Side-chain replacements in a minibinder against dTDP-4-dehydrorhamnose reductase

The binder covers a broad, loop-rich surface of dTDP-4-dehydrorhamnose reductase from Sulfobacillus, where charged residues mingle with aromatic and aliphatic ones. It is a helical minibinder of 91 residues. All structures and effects here are computed predictions, not measurements.

Target sequence: MKHVIIGASGQVGTYLYQKLDQVREDVIGTYYRHPHSGYVSLDMRDKEAVKSLLSAVKPDVVWIPAAMANVDFCEDNPELSYEQNVRAPEMVAELASKQGARLVFFSTDYVFDGVNGPYQEKDPVHPIQVYGQHKVEMEQYLLTHVPHSLIIRPAWIYSRDDNARNFVYRVLSELKMGRSVKAVTDQWNTPTPSDGLVNMAWKALQDGFEGILHIVGPERLTRYELTQRIAKAFGYSPDLVEPVSTESFQLPAKRPLNGGLITQYPSYRLVAGRDFEPLF

Starting binder sequence: MTFESPSEVYAVAILLFEKYADKFDEENFIRFDELLDEIEVSYDMYSEEMYIESLLNPDPNPEESQEIFAKYKKIQTEKYEKMYKFVEENL

Replacements are always in the binder, and the target's residues are marked as such. Each variant is compared with the parent sequence, the best design up to that point.

Variant 1. S to R at position 7 and L to F at 56. S7, in helix 1, hydrogen-bonds to target D76 and N77; L56, ending helix 2, rests against target K182 and V244. With these introduced, predicted affinity falls. No reliable placement emerges, and either larger side chain may crowd its site.

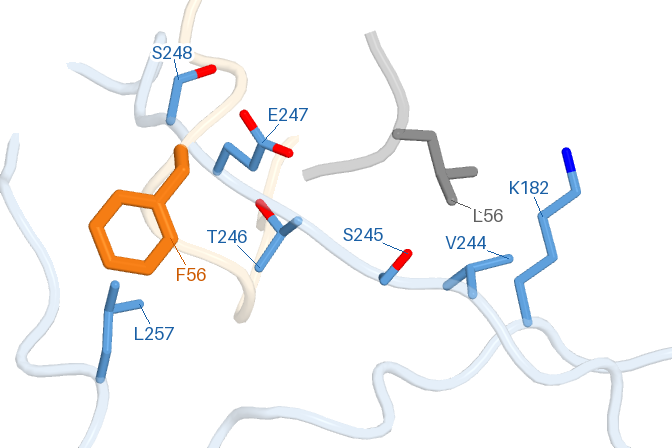
L to F at 56, overlaid on the parent's pose near target K182 and V244, with the old side chain gray, the new one orange and target residues blue. The close-ups each come from a single predicted structure, whose polar contacts are dashed; a bond that most other predictions lack is treated as absent in the text.

Variant 2. D to F at position 37, I to V at 52 and N to S at 57. D37 hydrogen-bonds to target H34, while I52 and N57 only graze target K182 and Q250. The predicted binding call is a loss. The bound arrangement is uncertain; phenylalanine's inability to keep the histidine bond is one possible cause.

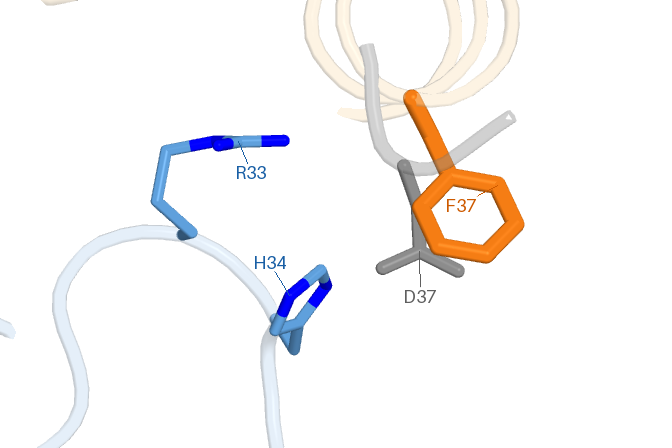
D to F at 37, with target R33 and H34.

Variant 3. L to Y at position 36 and Y to V at 51, both in helix 2. L36 lies against target R33; Y51 hydrogen-bonds to target Q187 and contacts target L251 and R255. In their presence, modelled binding appears diminished. No dependable pose results. Valine lacks tyrosine's reach and hydroxyl, though the added bulk at 36 may also matter.

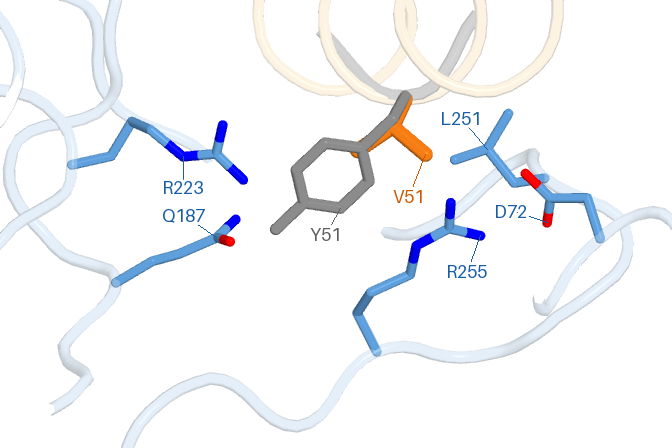
Y to V at 51, overlaid on the parent's pose near target Q187, L251 and R255.

Variant 4. D to L at position 33, D to A at 44 and L to Y at 56. D33 forms a salt bridge with target R33 and a hydrogen bond to the target H34 backbone. D44 pairs with target R165 and bonds to target N70, and L56 meets target K182 and V244. Predicted verdict: impaired binder. The complex is not placed with any certainty, plausibly because two carboxylates facing arginines are gone.

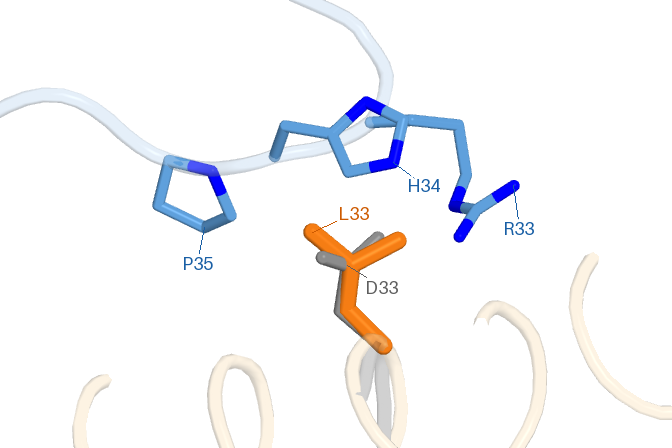
D to L at 33, overlaid on the parent's pose near target R33, H34 and P35.

Variant 5. S to N at position 7 and L to K at 36. S7 bonds to target D76 and N77, and L36 leans on target R33. With this pair, expected affinity drops. The pose is again unresolved. Lysine may be repelled by the arginine, or asparagine may fit the serine site poorly.

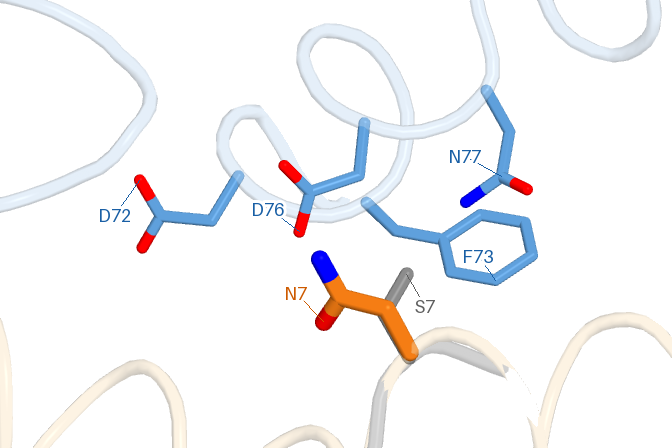
S to N at 7, overlaid on the parent's pose near target D76 and N77.

Variant 6. Y to F at position 10 and E to F at 40. Y10 lies against target F73, while E40 bridges target R33 and R165. The computed call is a loss. No trustworthy geometry is available, but removing a charge between two arginines seems more disruptive than removing a hydroxyl.

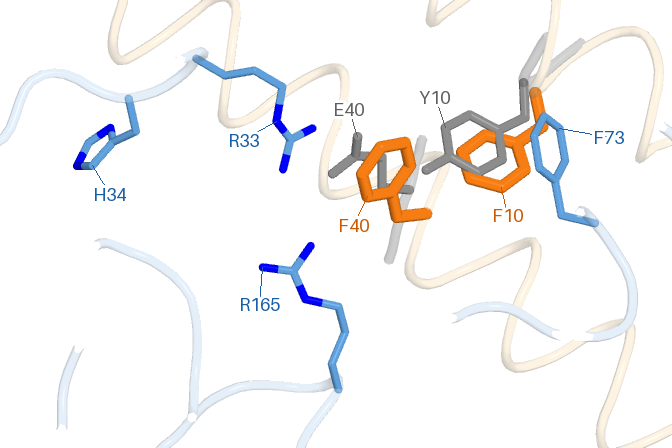
E to F at 40 and Y to F at 10, with target R33, F73 and R165.

Variant 7. V to T at position 9 and E to Q at 18, both in helix 1. V9 has no lasting target contact; E18 forms a salt bridge with target R45. Predicted binding appears greatly enhanced, and this becomes the parent sequence. Q18 hydrogen-bonds to target R45 and also lies against target Y32, while T9 stays off the interface. The D59 backbone gains a bond to target Q250, though contacts with target H34 and N70 lapse. A neutral amide may suit the aromatic neighbour better, but neither replacement is tested alone.

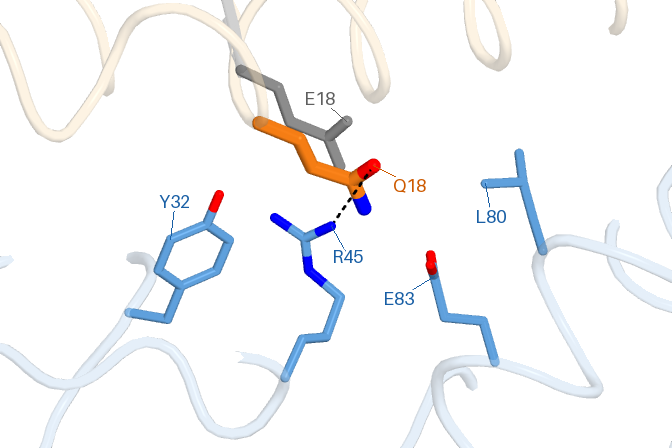
E to Q at 18, with target Y32 and R45.

Variant 8. Y to L at position 10 and D to N at 25. Y10 touches target F73; D25, in a loop, makes no regular contact. Computed verdict: roughly equivalent binder, so the parent stays. L10 still meets target F73, and contacts with target N70 return. Nonpolar contact at 10 apparently does not require a ring.

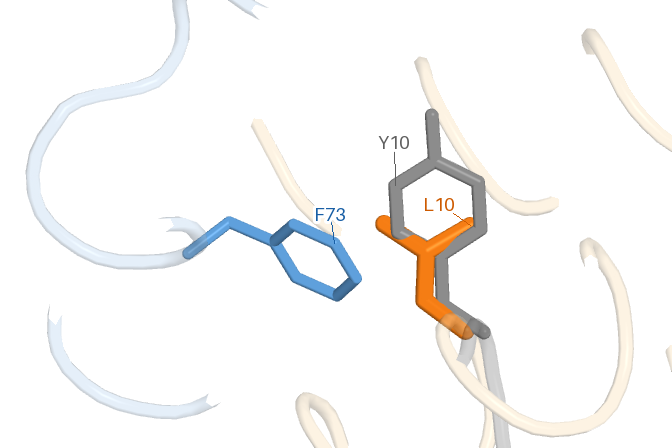
Y to L at 10, with target F73.

Variant 9. Y to L at position 10, L to K at 15 and Y to F at 80. Y10 rests on target F73, L15 brushes target L80, and Y80 in helix 3 is off the interface. With these introduced, predicted affinity holds about steady, and the parent is retained. L10 keeps its contact and K15 settles against target L80, while Q18 leaves target Y32. These small shifts may offset one another.

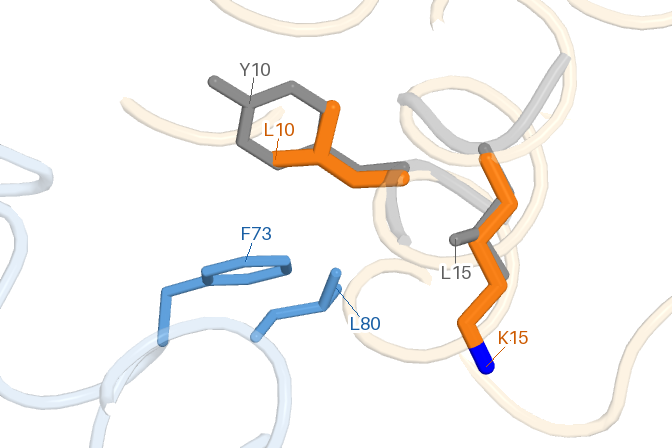
Y to L at 10 and L to K at 15, with target F73 and L80.

Variant 10. Y to F at position 10 and E to Y at 40. Y10 contacts target F73, and E40 pairs with target R33 and R165. The predicted call is a large loss. F10 keeps the ring contact and Y40 still lies against target R165, but both salt bridges disappear. Since position 10 tolerates leucine, the missing charge is the likelier cause.

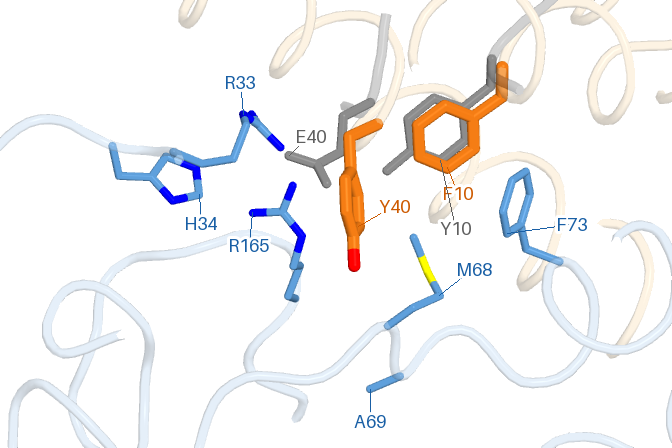
E to Y at 40 and Y to F at 10, with target R33, F73 and R165.

Variant 11. V to N at position 41, S to K at 65 and Q to A at 76. V41 and Q76 have no persistent target contact; S65, in helix 3, just reaches target Q250. Modelled binding appears much enhanced, and all three are carried into the new parent. K65 hydrogen-bonds to the target Q250 backbone, while the D59 bond to that residue goes. D37 regains target H34, and Y43 bonds to the target F73 backbone. Lysine's reach plausibly helps, although the other two replacements could act indirectly.

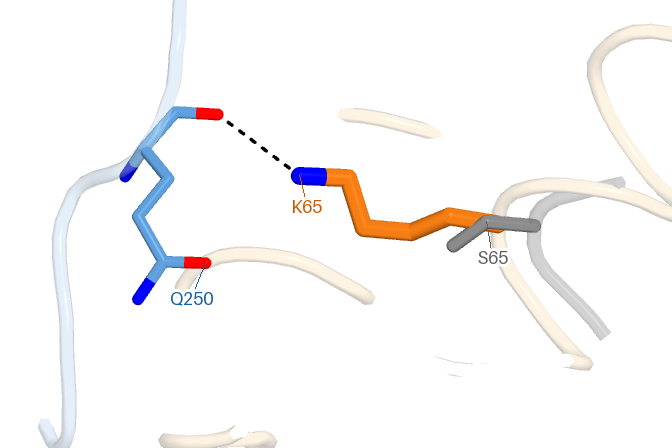
S to K at 65, with target Q250.

Variant 12. Y to R at position 10, E to D at 81 and K to E at 82. Of these, only Y10 has a steady partner, target F73. Predicted verdict: severely impaired binder. No reliable pose remains. A charge may be unwelcome in this nonpolar contact, or the other replacements may disturb helix 3.

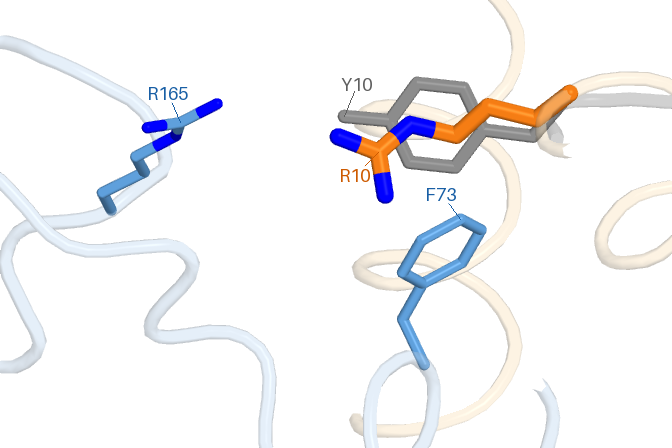
Y to R at 10, with target F73 and R165.

Variant 13. P to M at position 58, D to E at 59 and K to Q at 65. Loop residue P58 skims target E247 and S248, D59 has no stable partner, and K65 bonds to the target Q250 backbone. With these in place, expected affinity falls sharply. M58 and Q65 make only glancing contact, E59 makes none, and L55 loses target F249. The lost lysine bond and a loop freed of proline could both contribute.

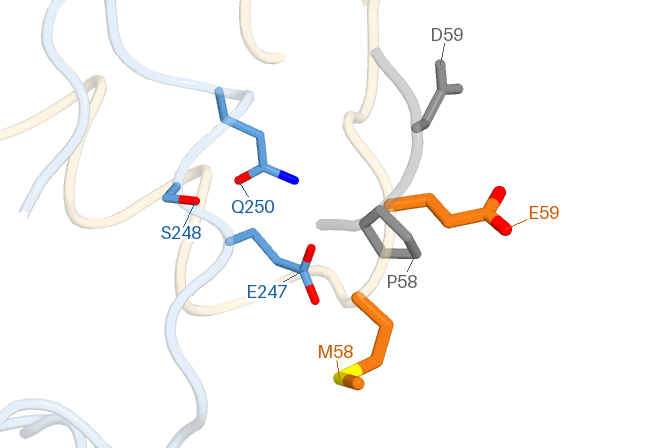
P to M at 58 and D to E at 59, with target E247, S248 and Q250.

Variant 14. I to R at position 14, E to D at 48 and K to S at 65. I14 sits against target F73, E48 pairs with target R170, and K65 bonds to target Q250. The computed call is a heavy loss. The binder has no well-defined placement. Earlier parents dock with S65, so suspicion falls more on the charge at 14 or the shortened acid at 48.

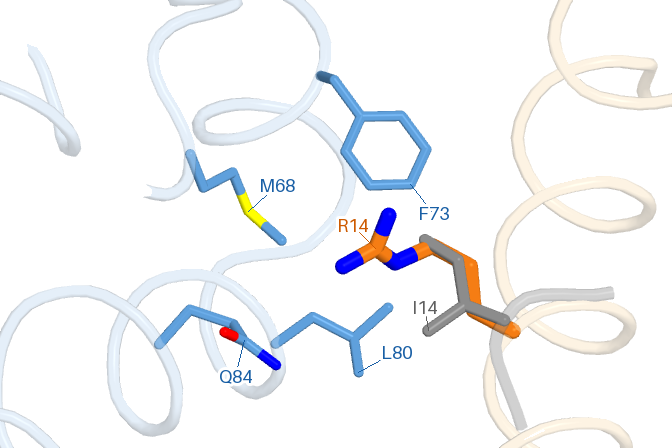
I to R at 14, with target M68, F73 and L80.

Variant 15. E to S at position 48, P to K at 58 and K to R at 65. E48 forms a salt bridge with target R170, P58 grazes target E247 and S248, and K65 bonds to target Q250. Predicted binding appears diminished. S48 loses contact, K58 merely brushes target K182, and R65 touches target Q250 without the hydrogen bond. Losing both polar links probably outweighs a new contact between Y51 and target P252.

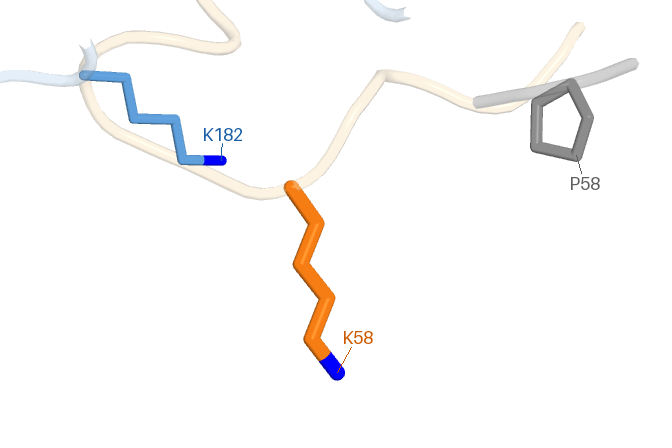
P to K at 58, with target K182 and the old binder overlaid on the new pose.

Variant 16. S to V at position 7, L to H at 55 and D to E at 59. S7 bonds to target D76 and N77, and D59 lacks a steady partner. L55 nestles among target V184, T246 and F249, its backbone bonding to that of target E247 and S248. Modelled verdict: strongly impaired binder. V7 touches target F73 and D76 without hydrogen bonds, H55 only skims target E247, and E59 remains unengaged. Y51 and S54 also lose contacts, suggesting that polar histidine unseats this end of helix 2, though the lost serine bonds may count too.

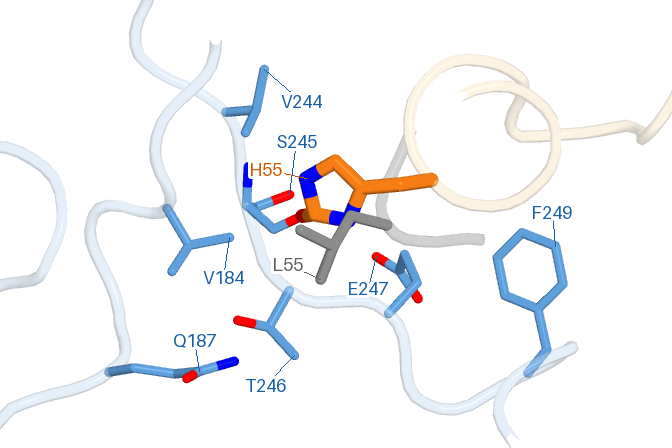
L to H at 55, with target V184, T246, E247 and F249.

Variant 17. E to T at position 40 and Y to E at 43. E40 bridges target R33 and R165; Y43 lies against target F73 and bonds to its backbone. With both introduced, predicted affinity drops steeply. No dependable complex emerges. Threonine cannot form the salt bridges, and glutamate near target D72 and D76 may be repelled.

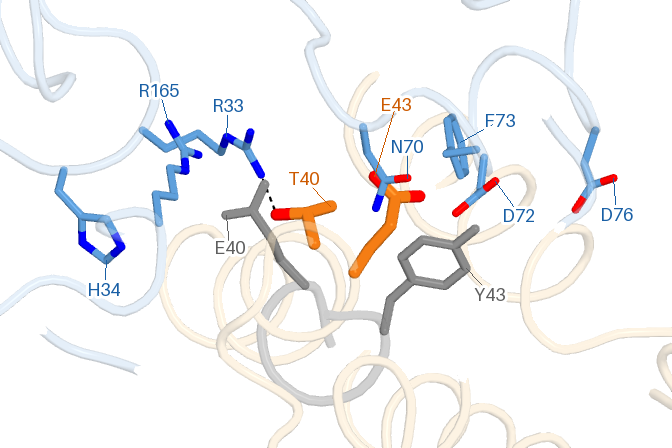
Y to E at 43 and E to T at 40, with target R33, D72, F73, D76 and R165.

The best design overall is variant 11, predicted to bind far better than the start. It carries V to T at 9, E to Q at 18, V to N at 41, S to K at 65 and Q to A at 76.

Final binder sequence: MTFESPSETYAVAILLFQKYADKFDEENFIRFDELLDEIENSYDMYSEEMYIESLLNPDPNPEEKQEIFAKYKKIATEKYEKMYKFVEENL

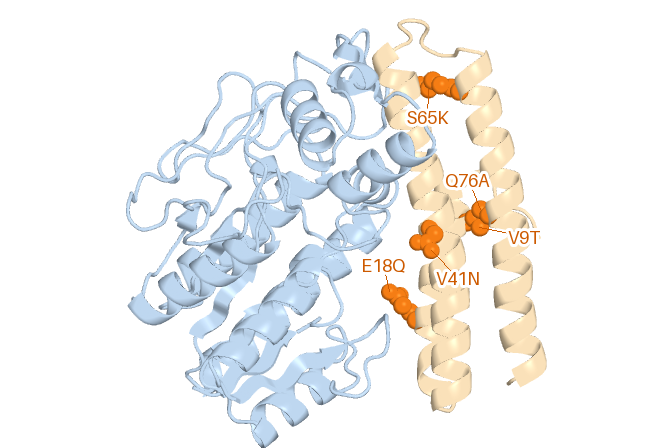
The final complex, with the target pale blue, the binder pale orange and side chains that differ from the start as orange spheres.

The predictions favor acids at binder positions 33, 37, 40, 44 and 48, facing target R33, R165 and R170. The case is strongest for E40, since every variant lacking it fares worse. Around target F73, they favor uncharged packing from positions 10, 11, 14 and 43, with leucine or tyrosine acceptable at 10 and a small hydrogen-bonding serine nearby at 7. At the end of helix 2, they favor Y51 reaching target Q187, and leucines at 55 and 56 against the patch around target V184 and V244. Glutamine at 18, beside target Y32 and R45, and lysine at 65, reaching the target Q250 backbone, accompany the large predicted gains.

Every variant combines replacements, so these preferences remain inferences. They argue against stripping the acids that face arginines, placing charges beside target F73, and putting histidine at 55 or aromatic bulk at 56.